Minibinder variants against a Chlorobium redoxin domain protein

Let's begin with a tryptophan. It sits in a loop of our target, a redoxin domain protein from Chlorobium, just ahead of a cysteine and two prolines, and its broad ring offers a surface to pack against.

Here is the target: MFTMIRRTALLSLAALLIVSLYSPTLSAASPAASSLKVPAFSATALDGRTVSSANLAGKTYIVNFFASWCPPCRAEIPDMVELQKAYTSKGFTFVGIAVSDSEPSIRDFVRRSGISYPVVVDNGSVASAFSPLVSGGLRSIPTSFVVNASGRVTHVFAGARSREAFKVMIDEALGKPKTAK

And here is our starting minibinder, 73 residues long: VNNGLPAMVYNPRRRATYFIFLHFDDADGFYYVYLHRADRPGREPKQLAKYRFRSEAEAERAVERLERRVARA

In silico complex, binder last:
């Protein structure tokens, strides 16, 4: 409707356009991807622990979909190992979901990388449960889902992230707001 | 077929599974698309190609183009 503005019917249209032009900017104020309830899932980790949405209730956690052969996955995992150590006492854990990978390869990778958080070799059931939370489905690794203590998914992000990016997301999900907000 | 992780395309003529995934590297600001192939179940997929794009839209189109290409071959 730029032609109406050029026709100099300005005063009444200007008031309507100001309201119209202002409304889209507020919708992008929060970096939170979705406030959906975490999907129900249950699996047995390599160390024999049961990992489930029910057993993780009340904890803050990050579900990380990865493979041991995935270069960007390998690039972020050392920082995740250090963050696990720093945050375990604060009611936080990572949960690694290995996809398209063999159990022997993942066991070797977990040992060599010093991973102390639970790791599941997924048969497709965990990926299937989380796939509807991503537009177009889960199509990339690494992909991470941040779940707060209320069982809400507060962030979804694809691709490797820095230690600092993970730290900000963990602190936010633990309810420790920073001035960077 | 798993539910979209990575994008997984089985080609029965080649008896191979192709894995296509996107990665954003926040250190250099580029979008990478990886193409890997496994010649049988349980084998570690080998990297066939790595592509770099400045925009997410171009990388997503490349994923779709690769999916079609490996399905046809």
């Amino acid at each position: 409707m730029f032609t109406m503005i050029r026709r100099t019917a300005l005063l009444s249209l200007a008031a309507l356009l100001i309201v119209s032009l202002y409304s889209p900017t507020l919708s992008a104020a929060s970096p939170a991807a979705s406030s959906l309830k975490v999907p129900a899932f249950s699996a047995t980790a390599l160390d024999g622990r049961t990992v489930s949405s029910a057993n993780l209730a009340g904890k803050t956690y990050i579900v990380n979909f990865f493979a041991s052969w995935c270069p960007p996955c390998r690039a972020e995992i050392p920082d995740m190992v250090e963050l696990q150590k720093a945050y375990t006492s604060k009611g936080f854990t990572f949960v690694g979901i290995a996809v398209s990978d063999s159990e022997p390869s993942i066991r070797d990778f977990v040992r060599r990388s010093g991973i102390s958080y639970p790791v599941v070799v997924d048969n497709g059931s965990v990926a299937s449960a989380f796939s509807p939370l991503v537009s177009g489905g889960l199509r990339s690794i690494p992909t991470s889902f941040v779940v707060n203590a209320s069982g809400r998914v507060t962030h979804v992000f694809a691709g490797a992230r820095s230690r600092e990016a993970f730290k900000v997301m963990i602190d936010e999900a633990l309810g420790k707001p920073k001035t960077a907000k | 077929v798993n539910n979209g992780l990575p994008a997984m395309v089985y080609n029965p003529r080649r008896r191979a599974t192709y894995f296509i995934f996107l990665h954003f590297d926040d250190a250099d600001g580029f979008y990478y698309v990886y193409l890997h192939r496994a010649d049988r179940p349980g084998r570690e997929p080998k990297q066939l190609a790595k592509y770099r794009f400045r925009s997410e839209a171009e990388a997503e189109r490349a994923v779709e183009r690769l999916e079609r290409r490996v399905a046809r071959a």

That tryptophan is the target's Trp69, and the binder meets it with Pro6, Phe19, Phe21, His36, Glu44 and Pro45. We compare each mutant with the baseline, the best design so far. Every structure here, and every gain, loss or tie, is computed rather than measured.

1. The leucine 5 to proline variant is predicted to bind less tightly than the baseline. This loop leucine nestles against the target's Phe65, Val99 and Leu138 through Ser140, and its backbone hydrogen-bonds to Ser100. The mutant cannot be placed reliably. Proline restricts the backbone and has no amide hydrogen, which may spoil that arrangement.

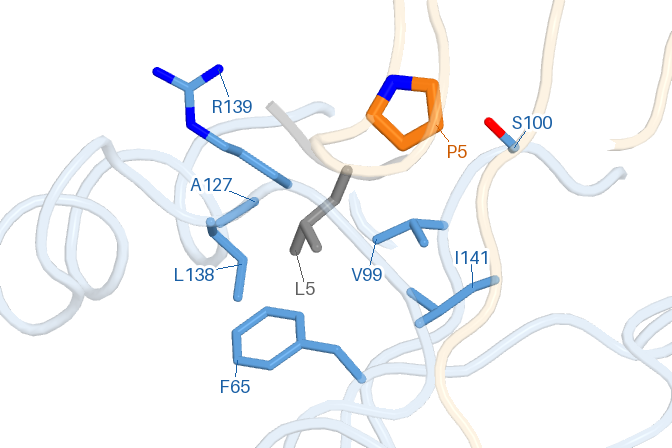
Leucine 5 to proline near target Phe65, Val99 and Leu138, with the old side chain gray, the new orange and the target's residues blue. Throughout, dashed lines are the polar contacts of just the one model drawn; the description keeps to bonds found in a majority of the models.

2. Changing phenylalanine 19 to arginine is expected to reduce affinity. From the binder's second strand, the ring lies against target Trp69 and Ser100. Arginine leaves the binding geometry uncertain, and its charge probably suits the tryptophan here less well than a nonpolar ring does.

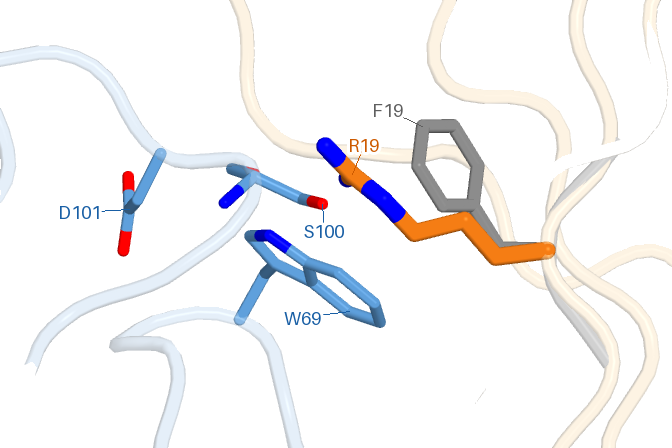
Phenylalanine 19 to arginine, overlaid on the earlier pose, near target Trp69, Ser100 and Asp101.

3. So here's the deal with glycine 4 to leucine plus proline 45 to methionine: predicted binding is worse. Both sit in loops, the glycine grazing target Leu138 through Ser140 and the proline resting on Trp69. No dependable complex emerges, and either mutation could be responsible.

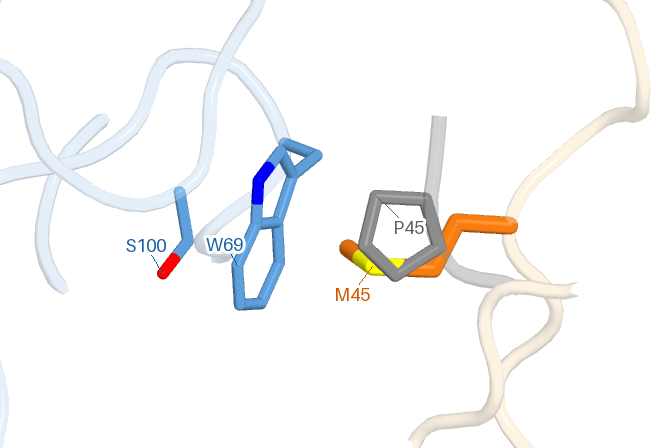
Proline 45 to methionine, overlaid on the earlier pose, near target Trp69 and Ser100.

4. With asparagine 3 to histidine and phenylalanine 19 to methionine, the modelled hold is about unchanged, so we keep the baseline. Histidine brushes target Arg139 from a loop position that had no lasting contact. Methionine keeps Trp69 but gives up Ser100, and binder His23 slips off target Ala160. Apparently a sizeable nonpolar chain can stand in for the ring.

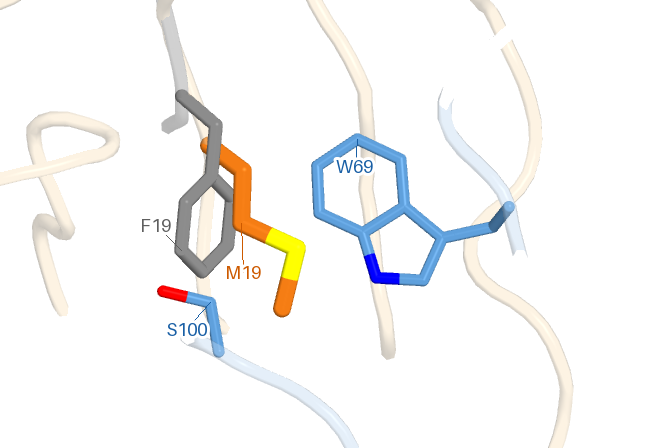
Phenylalanine 19 to methionine beside target Trp69 and Ser100.

5. The histidine 23 to glutamine mutant should, by prediction, bind less avidly than the baseline. This second-strand histidine touches target Pro72, Gly159 and Ala160. The more flexible glutamine may fit that spot poorly, though we have no trustworthy structure to check.

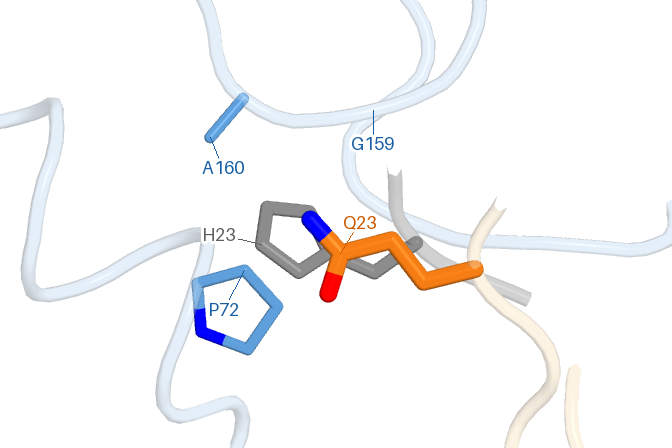
Histidine 23 to glutamine beside target Pro72, Gly159 and Ala160.

6. Leucine 5 to phenylalanine with proline 45 to alanine leaves the binder about equally potent in computed binding, and neither is kept. Phenylalanine trades target Phe65 for Ile141 and preserves the backbone bond to Ser100, suggesting room for another hydrophobic shape. Alanine only skims Trp69, and binder His23 loses target Ala160. The two mutations could be offsetting each other.

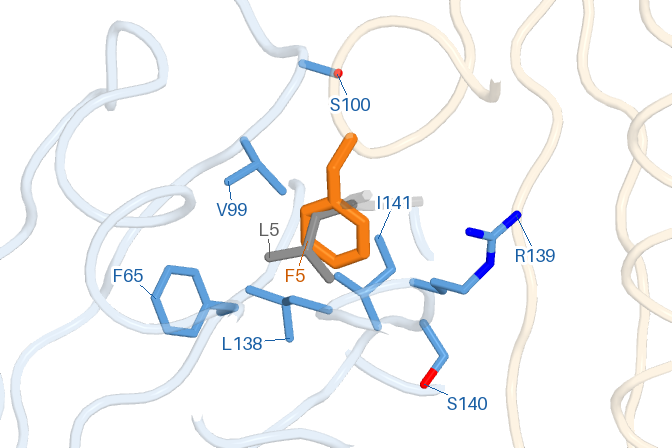
Leucine 5 to phenylalanine among target Phe65, Val99, Leu138 and Ile141.

7. The proline 45 to tyrosine variant is predicted to bind less tightly. Proline sits against target Trp69, whereas the mutant has no well-defined placement. A bulky ring may crowd this spot, or the loop may miss proline's rigidity.

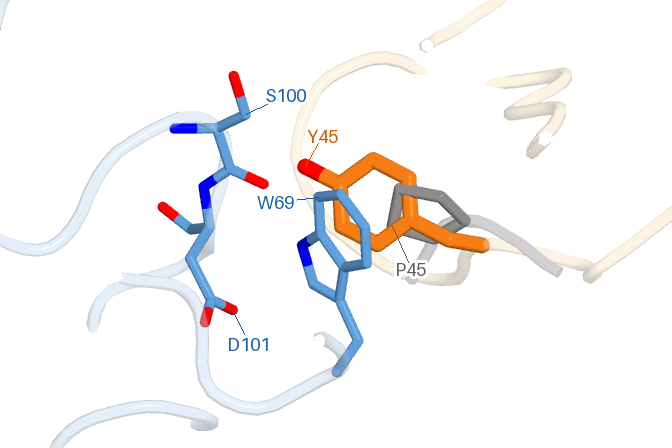
Proline 45 to tyrosine, overlaid on the earlier pose, near target Trp69, Ser100 and Asp101.

8. Incorporating leucine 22 to histidine and glutamate 44 to tryptophan lowers computed affinity. The second-strand leucine lightly touches target Ser140 and Ile141, while the loop glutamate leans on Trp69. With the new contacts uncertain, we cannot separate added polarity at one position from added bulk and lost charge at the other.

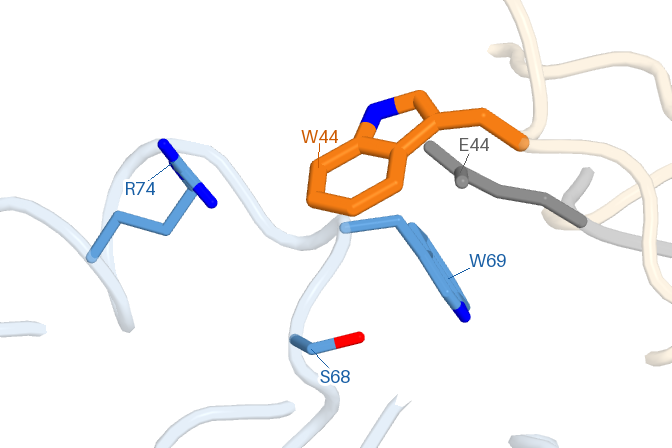
Glutamate 44 to tryptophan near target Ser68, Trp69 and Arg74.

9. Here's the story with leucine 5 to methionine: predicted binding is about the same, and leucine stays. Methionine keeps target Val99 and Leu138 and reaches Ala127, but drops Phe65, Arg139, Ser140 and the Ser100 bond. Meanwhile binder His23 gains a hydrogen bond to the backbone of target Ala160, perhaps evening things out.

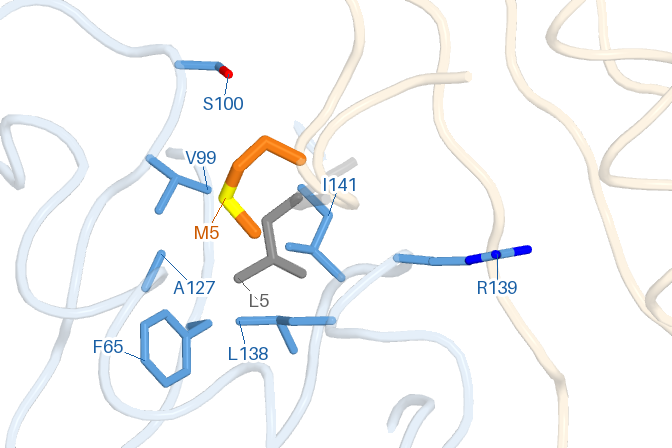
Leucine 5 to methionine among target Phe65, Val99, Ala127 and Leu138.

10. With leucine 22 to serine, the modelled hold loosens. Leucine only grazes target Ser140 and Ile141, and the mutant's placement is unclear, so contacts don't explain this. Perhaps leucine supports the binder's own fold.

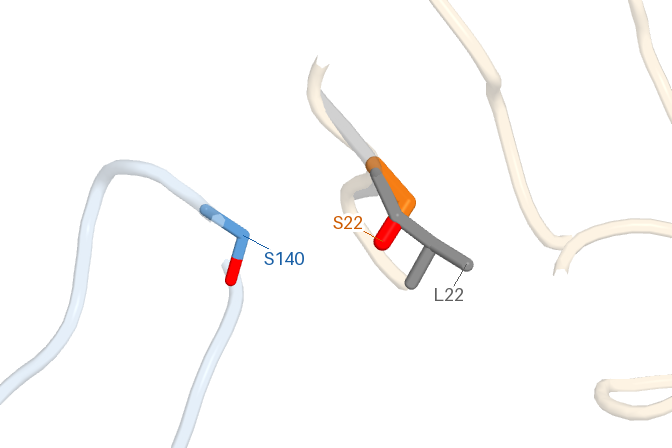
Leucine 22 to serine, overlaid on the earlier pose, near target Ser140.

11. The glutamate 67 to glutamine mutant is expected to bind much as the baseline does. This helix position loses its faint touch on target Arg139, and binder Leu5 loses Arg139 and Ser140. The charge seems dispensable, and our baseline remains the starting design.

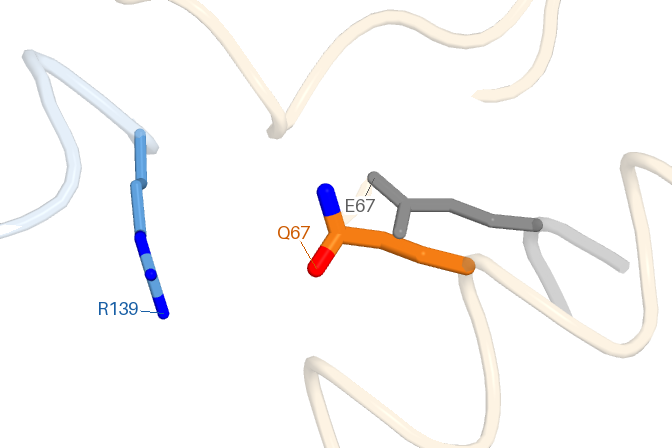
Glutamate 67 to glutamine near target Arg139.

12. Histidine 23 to asparagine with glutamate 64 to aspartate may render the binder more potent, as computed, and both carry forward. Asparagine keeps target Pro72 but lets go of Gly159 and Ala160. On the helix, aspartate forms a salt bridge with target Arg139, where glutamate had no stable contact. Binder Leu22 now also packs against Arg139 and hydrogen-bonds to it, backbone to backbone. Securing that target loop plausibly helps, but we cannot credit either mutation alone.

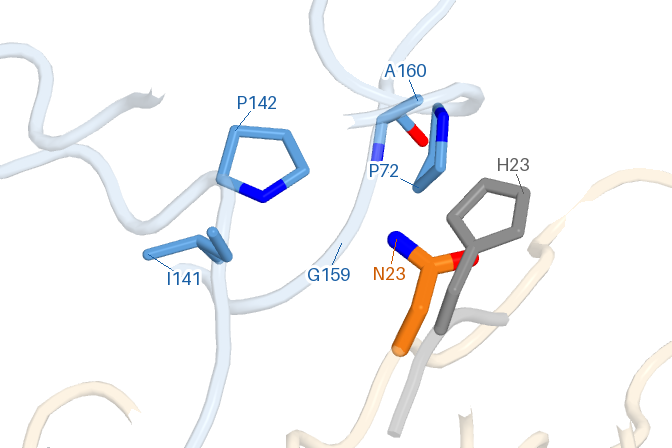
Histidine 23 to asparagine near target Pro72, Ile141, Gly159 and Ala160.

13. The aspartate 26 to glutamate variant is predicted to bind more tightly, and becomes the baseline. In this loop, aspartate both packs against target Arg161 and makes a salt bridge with it; glutamate shows only the packing. The extra reach may ease the fit, but the contacts don't account for the gain.

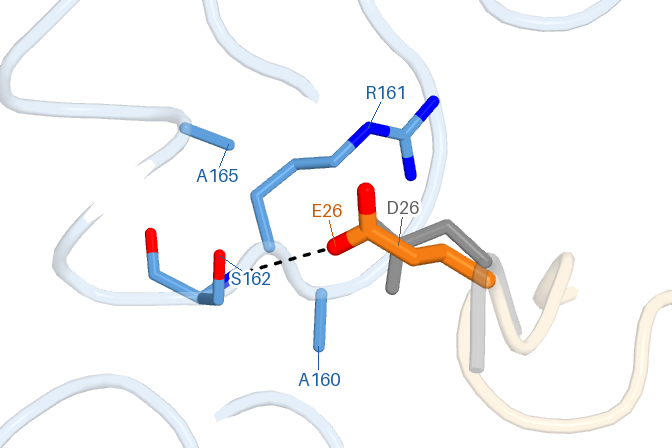
Aspartate 26 to glutamate near target Ala160, Arg161 and Ser162.

14. Changing phenylalanine 19 to serine is expected to reduce affinity sharply. We remove the ring that covers target Trp69 and Ser100, and no convincing complex remains. Taken with arginine and methionine, small, polar serine suggests that this position needs nonpolar bulk.

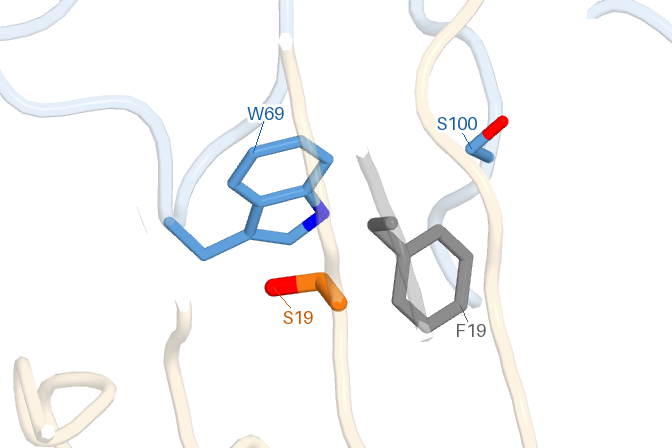
Phenylalanine 19 to serine beside target Trp69 and Ser100.

15. So here's the deal with leucine 22 to tyrosine plus asparagine 23 to leucine: predicted binding is far worse. In the baseline, Leu22 pairs its backbone with target Arg139 and Ile141, while Asn23 touches Pro72 and hydrogen-bonds to the Ile141 backbone. The mutant's geometry is unresolved. Tyrosine might disturb the pairing, and leucine's side chain cannot hydrogen-bond, so either could contribute.

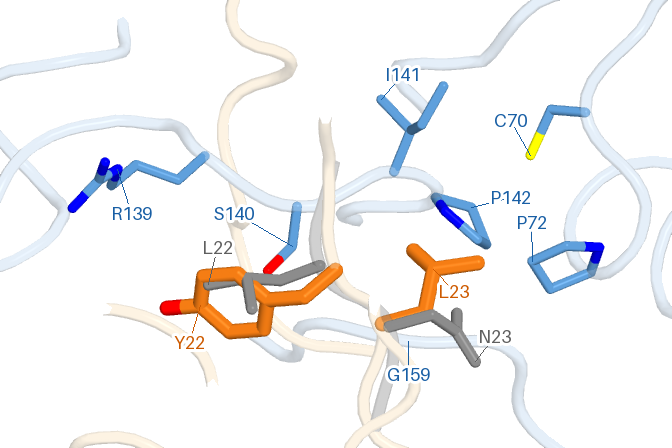
Leucine 22 to tyrosine and asparagine 23 to leucine, overlaid on the earlier pose, near target Pro72, Arg139 and Ile141.

16. With glutamate 44 to lysine, the modelled hold loosens greatly. Both side chains lie against target Trp69, but the baseline's glutamate forms a salt bridge with Arg74, where lysine puts positive beside positive. That repulsion is the likely cause. Binder Leu5 and Leu22 also lose packing on target Phe65 and Arg139 respectively, although binder Asn23 gains a hydrogen bond to the backbone of target Ala160.

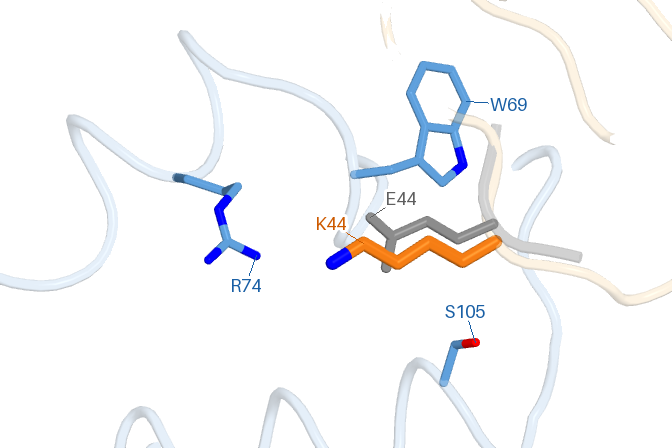
Glutamate 44 to lysine near target Trp69, Arg74 and Ser105.

17. The methionine 8 to arginine mutant should, by prediction, bind more avidly, and we keep it. This first-strand methionine just brushes target Ser100, and arginine makes no consistent contact with the target, so the interface offers no explanation.

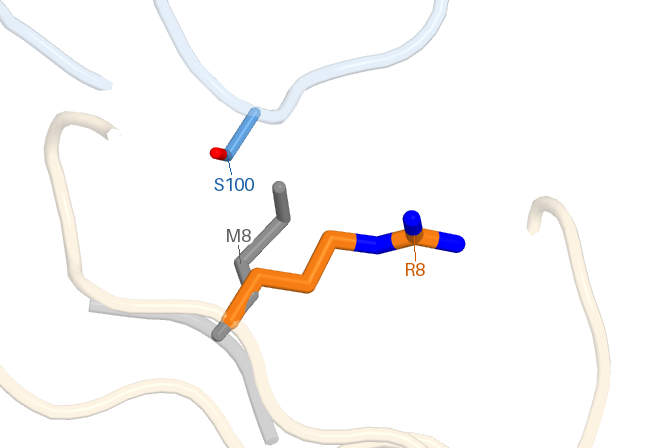
Methionine 8 to arginine near target Ser100.

Our best design therefore carries methionine 8 to arginine, histidine 23 to asparagine, aspartate 26 to glutamate and glutamate 64 to aspartate. It is predicted to bind far better than the start, with a confidently modelled interface.

Here is its sequence: VNNGLPARVYNPRRRATYFIFLNFDEADGFYYVYLHRADRPGREPKQLAKYRFRSEAEAERAVDRLERRVARA

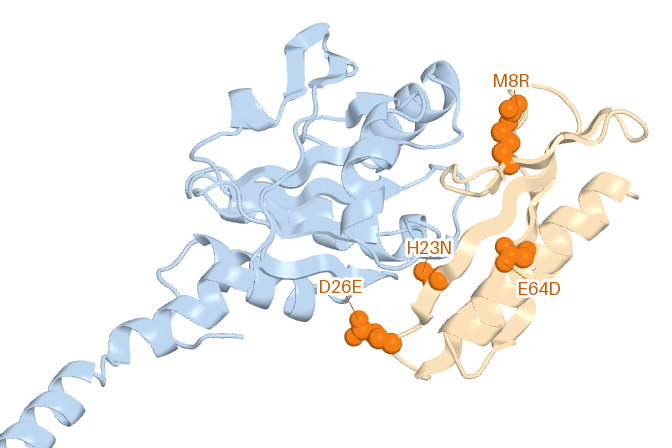
The final complex, target pale blue and binder pale orange, with side chains that differ from the start as orange spheres.

So what does this target want? The predictions favor nonpolar cover for its Trp69, with phenylalanine or methionine at binder position 19 and a compact residue such as proline at 45. They also favor leucine, methionine or phenylalanine at binder position 5, against target Val99 and Leu138. The binder's Pro6, Phe21, Tyr34 and His36 complete the packing around target Trp69 through Pro72, though no mutant tests them.

For polar contacts, the predictions favor binder Leu22 pairing backbones with target Arg139 and Ile141, and Asn23 hydrogen-bonding alongside. Acidic side chains answer the target's arginines: in the final model, binder Glu44, Asp64 and Glu26 form salt bridges with Arg74, Arg139 and Arg161 respectively. Arginine at binder position 8 is favored too, for reasons unclear.

And what do the predictions steer us away from in the binder? Proline at 5, arginine at 19, serine at 22, glutamine at 23 and tyrosine at 45, and above all serine at 19, lysine at 44, and tyrosine at 22 combined with leucine at 23.